Binding a strand edge on a Lentilactobacillus senioris protein

How does a small protein hold on to a surface where greasy side chains, opposite charges and bare backbone lie side by side? Each needs a different partner, and any polar group taken out of water needs something in return. That is the problem posed by this site on the pyridoxamine 5'-phosphate oxidase-like domain-containing protein of Lentilactobacillus senioris. Every structure and binding outcome here is a computed prediction, and none comes from an assay.

Target sequence: METELMNQALQAADRLALSTSLANLADVKIVNFVWYQDQPGVLYFAAKKNSAAIAVYEQHPDAALVTIPRNEIEHCPSVRSHHVNIEHATQSMLDLLPRYLELIPGYQKIWDASGESLEAFEIKMSSAVVNNDLGNKQTYRF

Starting binder, 78 residues: DFQDEFDDDTDRRILRAIFRDALARNIRVRVFFGEIMDNEYLLTPIGDDTATLAVRRPDGSTRVYRLTDDDFDFRRRR

The predicted pose of the binder on its target:
């Protein structure tokens, strides 16, 4: 599977929009995420412990997402998926923290202020589309 | 003022994109920024080019705005 466009899109982004639903109300959360090149189709994000958002994920783990470039660059590729499953991560936020610090500028301050209140989640995409709005489009299955 | 709800151009641009999608699909969308969610933003389409935005703060107070796409165009006070 050719992953160059996917890697470009993931490297350009530090946030994603995660769309979930429960009881006919769509929710969108704009959250930071991290990823590992040796784990294709898997993203990690954090949510506040004991929050209503976690109850949504546990009741309705099927979701959709789009990655958000950190800079407003015309035609920057993004990852979109309508077929994701959300689960509690087996890793802790402490396990993921080095990757957050590597990928997200300024995350140390967020961690110092709020890290104890965060719990880690895993997103598994079954498929994704990456495009840059210039007709460069690639579909991925995982 | 609606302009006062954003300190960060990125959050404004994200909400504008969601606003456009909510209008196109004629659906209500609830938006949260960040892992620690202080404010809740509820977009409700009320016309072809218009939506209300209810911003609910942690203290329970709510501000409601009536928005069109042009309301997202600002860099500083008018």
């Amino acid at each position: 599977m050719e992953t160059e466009l996917m890697n470009q899109a993931l490297q350009a982004a530090d946030r994603l929009a995660l769309s979930t639903s429960l009881a006919n109300l769509a929710d969108v959360k704009i959250v930071n995420f991290v990823w590992y090149q040796d784990q294709p189709g898997v993203l990690y994000f954090a949510a506040k412990k004991n929050s209503a958002a976690i109850a949504v994920y546990e009741q309705h783990p099927d979701a959709a997402l789009v990655t958000i470039p950190r800079n407003e660059i015309e035609h920057c590729p993004s990852v979109r998926s309508h077929h994701v499953n959300i689960e509690h991560a087996t890793q802790s936020m402490l396990d993921l923290l080095p990757r957050y610090l590597e990928l997200i500028p300024g995350y140390q301050k967020i961690w110092d202020a709020s890290g104890e209140s965060l719990e880690a989640f895993e997103i598994k995409m079954s498929s994704a589309v990456v495009n840059n709005d210039l007709g460069n489009k690639q579909t991925y299955r995982f | 003022d609606f302009q006062d709800e954003f300190d960060d151009d990125t959050d404004r641009r994200i909400l504008r994109a969601i606003f456009r999608d909510a209008l196109a699909r004629n659906i209500r969308v609830r938006v949260f920024f960040g892992e620690i969610m202080d404010n809740e933003y509820l977009l409700t389409p009320i016309g072809d080019d218009t939506a209300t935005l209810a911003v609910r703060r942690p203290d329970g107070s709510t501000r409601v705005y009536r928005l069109t796409d042009d309301d997202f165009d600002f860099r500083r006070r008018r």

The binder's first strand pairs with the target's backbone between Ala26 and Ile30. Its first helix lies against the target's Arg15, Ile30, Ile68 and Glu72, and the loop after the strand reaches toward the target's Lys48. Each mutant carries one or more swaps and is compared with the reference, the best design so far, which begins as the starting binder.

Problem: Is F33I harmful or helpful?

Solution: Harmful, the prediction suggests. Phe33, in the binder's first strand, rests against the target's Ile30. With isoleucine there, the binder can no longer be placed reliably, so its new contacts are unknown. Both side chains are hydrophobic, which suggests that the ring's size or shape matters. The swap is dropped.

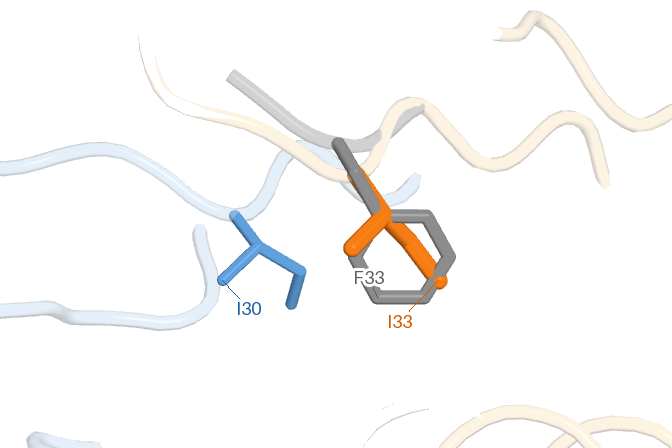
F33I beside the target's Ile30, with the old side chain gray, the new one orange and target residues blue. These views use one predicted model apiece and draw its polar contacts as dashes; a bond that most other predictions lack is treated as absent in the text.

Problem: Is the R13N/R30W/I36Q mutant a gain or a loss for binding?

Solution: Seemingly a loss, as modelled. In the reference, the binder's helix residue Arg13 forms a salt bridge with the target's Glu72, and its strand residue Arg30 forms one with Asp27. Its loop residue Ile36 touches the target's Lys48, Ser114 and Leu118. The swaps remove both charges and make the loop contact polar. The mutant has no dependable bound arrangement, and no single swap can be blamed.

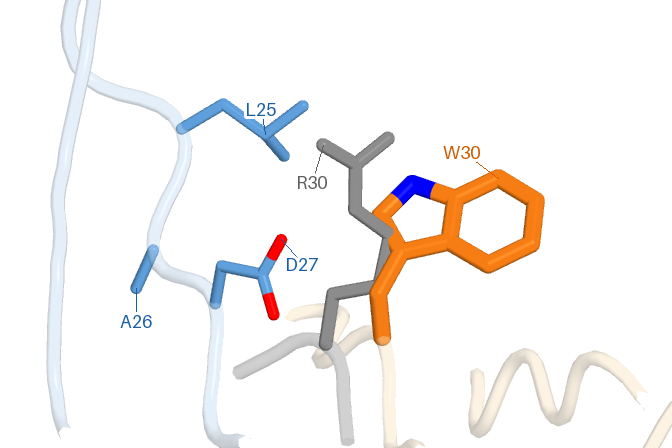
R30W with the target's Leu25, Ala26 and Asp27.

Problem: Good or bad for binding: F32L?

Solution: Bad, by prediction. The binder's Phe32 makes backbone hydrogen bonds with the target's Val28 and Ile30 and leans on Lys29. Leucine has the same backbone groups, yet the mutant's position on the target is uncertain. A flat ring may cover the lysine's hydrocarbon stem better, or help hold the binder's strand in shape.

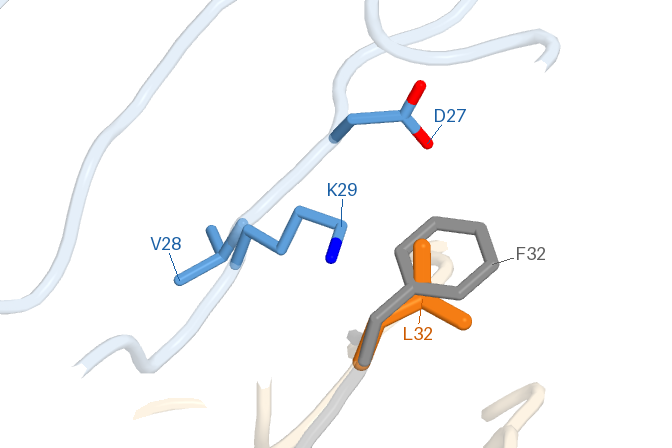
F32L with the target's Asp27, Val28 and Lys29.

Problem: Is V29I/R30E/F33Q harmful or helpful?

Solution: Very harmful to predicted binding. All three swaps lie in the binder's first strand, where Val29 meets the target's Val28, Arg30 pairs with Asp27, and Phe33 meets Ile30. No reliable complex emerges. Glutamate may repel the target's Asp27, and glutamine is a poor match for a greasy partner, but the effects cannot be separated.

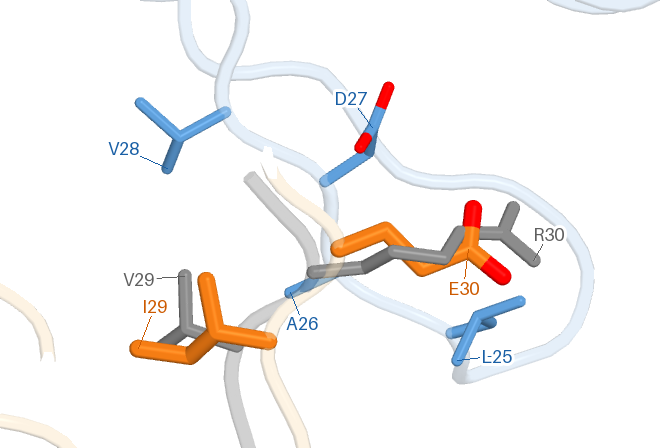
R30E and V29I with the target's Leu25, Ala26, Asp27 and Val28.

Problem: Would you call the F32I mutant a gain or a loss?

Solution: A predicted loss, again with the binder's placement in doubt. Isoleucine generally favors strands, yet it fails to stand in for the binder's Phe32, just as leucine does. The likely common cause is removal of the aromatic ring beside the target's Lys29.

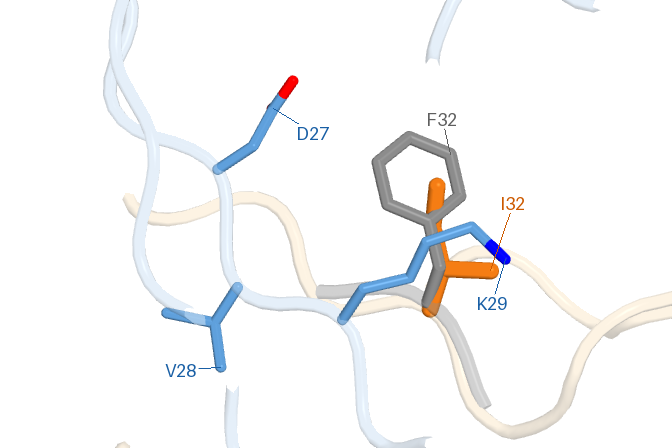
F32I with the target's Asp27, Val28 and Lys29.

Problem: Good or bad for binding: G34F?

Solution: Bad, according to the model. The binder's Gly34 sits just past the strand and hydrogen bonds through its backbone to the target's Ile30. With phenylalanine, no trustworthy fit is found. Glycine takes little room and allows unusual backbone angles, and either property may be needed here.

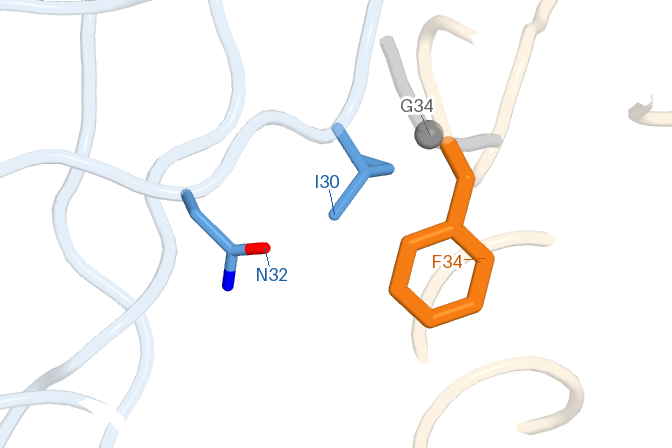
G34F with the target's Ile30 and Asn32.

Problem: Is R28K harmful or helpful?

Solution: Apparently harmful to computed binding. The binder's Arg28, in the loop before the strand, only grazes the target's Ala26, and lysine preserves its charge. Even so, the mutant cannot be positioned with confidence. The contacts do not explain this result.

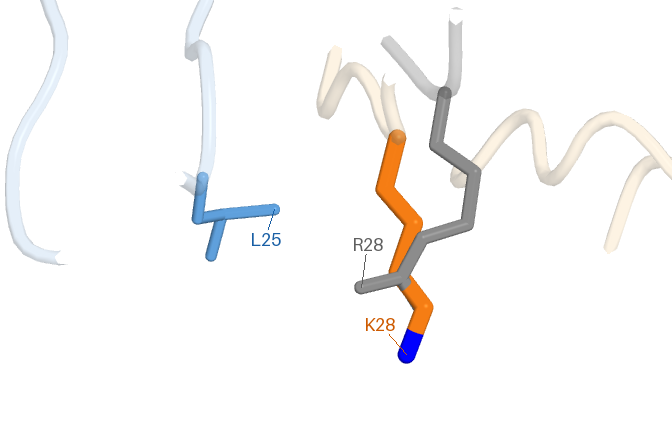
R28K near the target's Leu25.

Problem: Is the T10N mutant a gain or a loss, in your view?

Solution: Seemingly a gain in predicted binding. Thr10, in the binder's first helix, sits against the target's Arg15, whereas Asn10 only brushes Arg15 and Arg70. Lighter contact does not account for the improvement, though a polar side chain without threonine's methyl branch may suit this charged patch. T10N enters the reference.

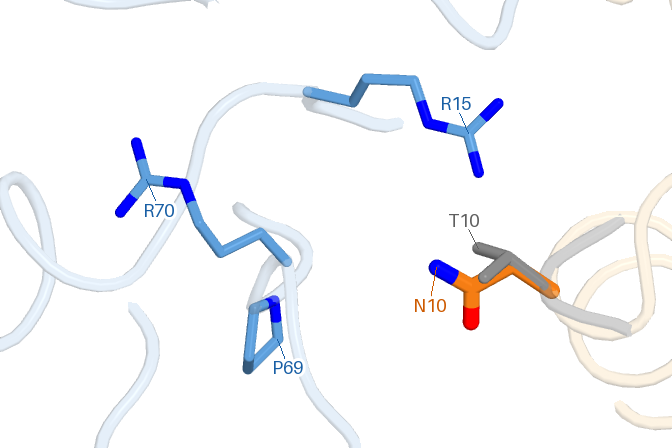
T10N with the target's Arg15, Pro69 and Arg70.

Problem: Good or bad for binding: R13E/E35D/R57N?

Solution: Very bad, as computed, and the bound geometry is unresolved. R13E puts a negative charge where the binder forms a salt bridge with the target's Glu72. E35D shortens a loop residue that touches the target's Val31 and Ala46 and hydrogen bonds to the backbone of Asn32. Arg57, in the binder's third strand, has no lasting target contact. Repulsion and lost reach are both plausible, but neither is tested alone.

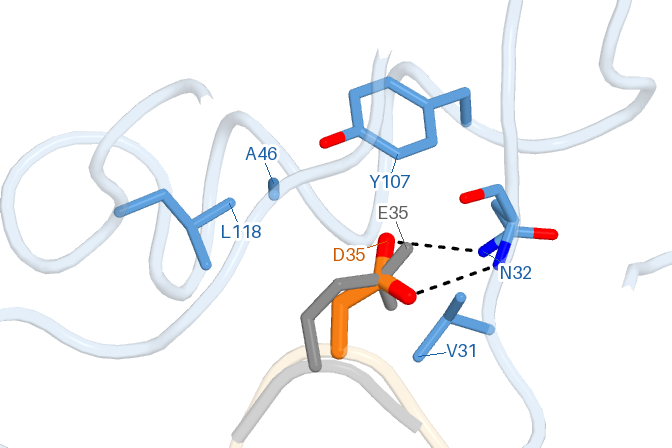
E35D with the target's Val31, Asn32, Ala46, Tyr107 and Leu118.

Problem: Is M37E harmful or helpful?

Solution: Helpful, the prediction indicates. The binder's loop residue Met37 lies along the target's Lys29. Glu37 keeps that contact and adds a salt bridge to the same lysine. The gain probably comes from satisfying both parts of the lysine, its hydrocarbon stem and its charged tip. M37E joins T10N in the reference.

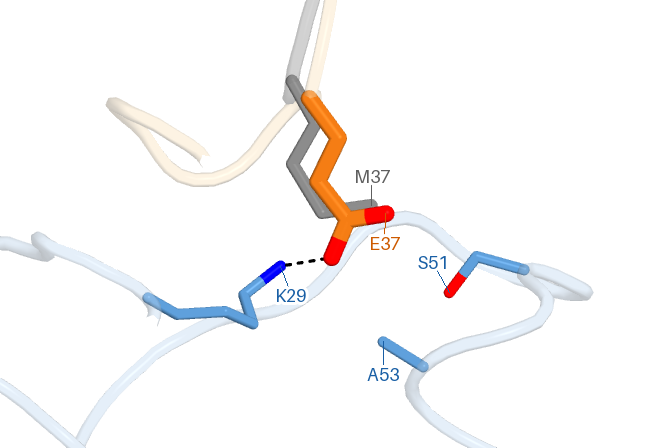
M37E with the target's Lys29, Ser51 and Ala53.

Problem: Does the V29A/V31M/F33Y mutant gain or lose binding?

Solution: It loses heavily, by prediction. Along the binder's strand, V29A trims the contact with the target's Val28, and V31M lengthens a residue that just skims Val28 and Ile30. F33Y adds a hydroxyl to the ring that meets the target's Ile30. The mutant settles into no convincing position. Together the swaps may spoil a close hydrophobic fit, though their shares are unknown.

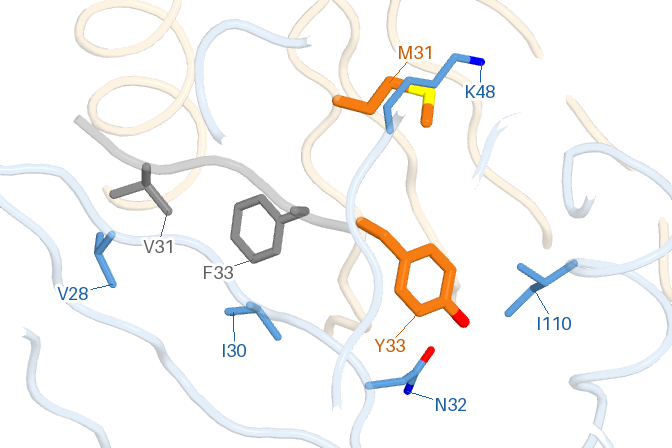
F33Y and V31M with the target's Val28, Ile30, Asn32, Lys48 and Ile110.

Problem: Good or bad for binding: N10S/A17R/I36L?

Solution: Good, as modelled. The binder's Ser10 hydrogen bonds to the target's Arg15, which Asn10 only brushes. Position 17, in the same helix, makes no persistent target contact as either alanine or arginine. The binder's Leu36 keeps the contact with the target's Lys48 but gives up those Ile36 makes with Ser114 and Leu118. The new hydrogen bond is an attractive explanation, but the credit belongs to the set. All three swaps pass into the reference, alongside M37E.

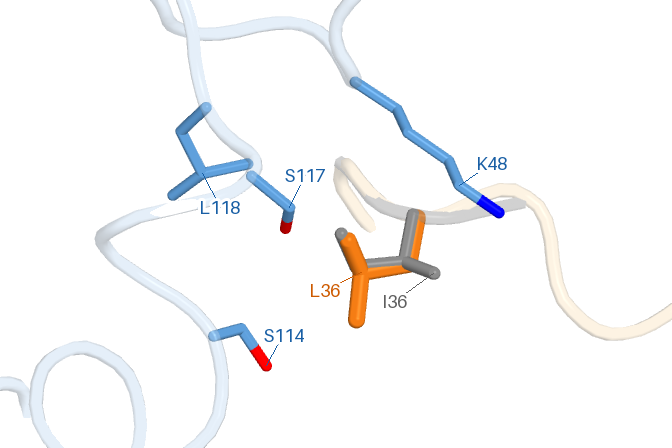
I36L with the target's Lys48, Ser114, Ser117 and Leu118.

Problem: Is R30F harmful or helpful?

Solution: Severely harmful, on this prediction. The binder's Phe30 keeps the backbone hydrogen bonds with the target's Ala26 and Val28 and still touches Asp27. However, Arg30's salt bridge to Asp27 and its contact with Leu25 disappear, as does the bridge between the binder's Glu37 and the target's Lys29. Backbone pairing alone seems insufficient. A need for positive charge here would also fit the earlier tryptophan and glutamate mutants. The reference keeps Arg30.

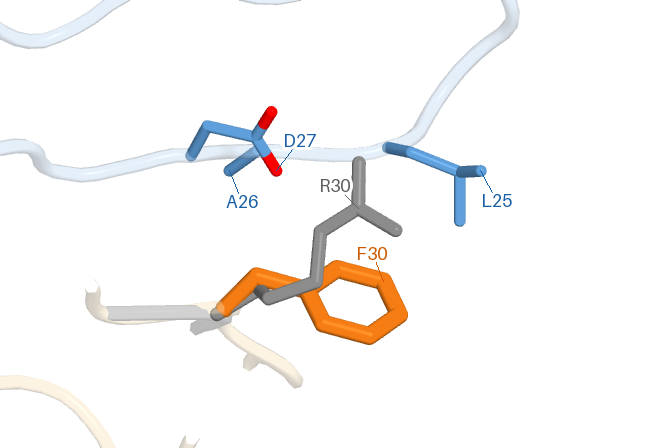
R30F with the target's Leu25, Ala26 and Asp27.

Problem: Is the Q3E/N39P/E40S mutant a gain or a loss?

Solution: Seemingly neither; predicted binding is a wash. The binder's positions 3 and 39 lie in loops and position 40 in its second strand, and none holds a contact with the target before or after. Elsewhere, the binder's Arg13 stops resting against the target's Glu72, at no evident cost. The swaps are not kept.

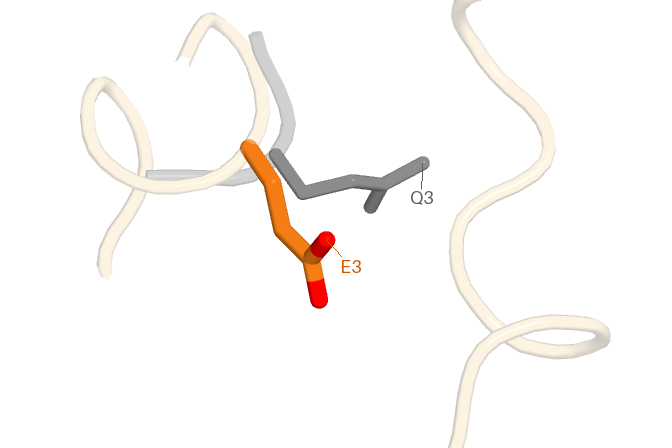
Q3E, with no target residue close enough to be drawn.

Problem: Good or bad for binding: D7E?

Solution: Neither good nor bad, as computed. This binder loop position keeps its charge and stays out of regular contact with the target. The binder's Ile18 picks up a contact with the target's Val28, but that brings no clear benefit, and the reference stands.

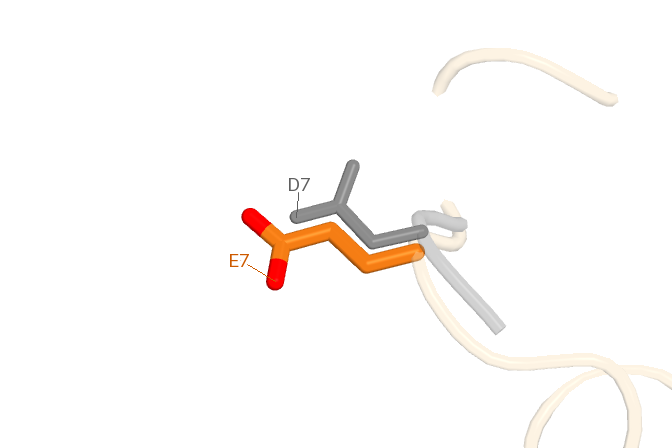
D7E, with no target residue near enough to be shown.

Problem: Is I14A/R28M/V29E harmful or helpful?

Solution: Strongly harmful to modelled binding. I14A shrinks the binder helix residue that fits against the target's Ile30 and Ile68. R28M removes a charge near the target's Ala26, and V29E introduces one beside its Val28. The complex cannot be modelled reliably. Weakened hydrophobic contact is a reasonable guess, although swapping the binder's Arg28 alone also hurts.

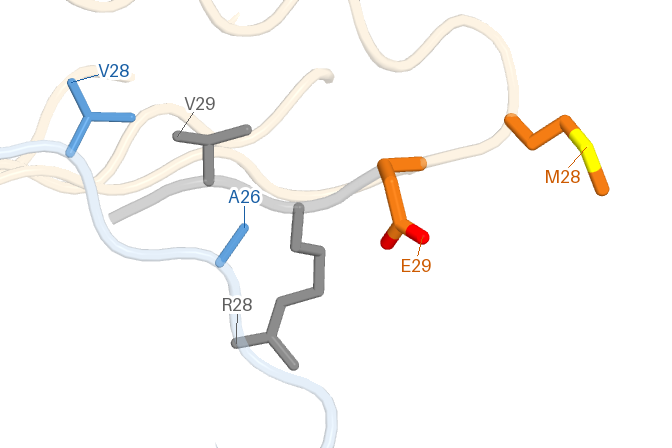
V29E and R28M, laid onto the earlier design's pose, with the target's Ala26 and Val28.

The best design overall carries T10S/A17R/I36L/M37E relative to the start. It is predicted to bind far better than the starting binder, and its interface is modelled with confidence.

Final binder: DFQDEFDDDSDRRILRRIFRDALARNIRVRVFFGELEDNEYLLTPIGDDTATLAVRRPDGSTRVYRLTDDDFDFRRRR

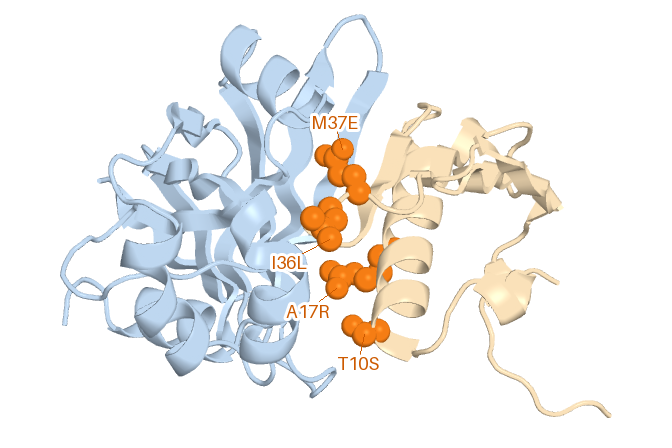
The whole final complex, with the target pale blue, the binder pale orange and the side chains that differ from the start as orange spheres.

What, then, does this target want? The predictions favor a binder strand that pairs with the target's Ala26, Val28 and Ile30 through the backbone of Arg30, Phe32 and the adjoining Gly34. Single swaps support keeping arginine at binder position 30, phenylalanine at 32 and 33, glycine at 34 and, for unclear reasons, arginine at 28. The binder's Ile14 and Val29 supply hydrophobic contact, though they are changed only in combination.

Around that core, the predictions favor complementary polar side chains: glutamate at binder position 37 for the target's Lys29, and a small hydrogen-bonding residue at 10 for its Arg15. The best design also keeps Asp11 for the target's Arg15, Arg13 for Glu72 and Glu35 for Asn32, and sets Leu36 against Lys48, though none of these is tested alone. The models argue against replacing the strand's rings with aliphatic side chains, adding bulk at the glycine, and removing or reversing the charges that face the target's acidic residues.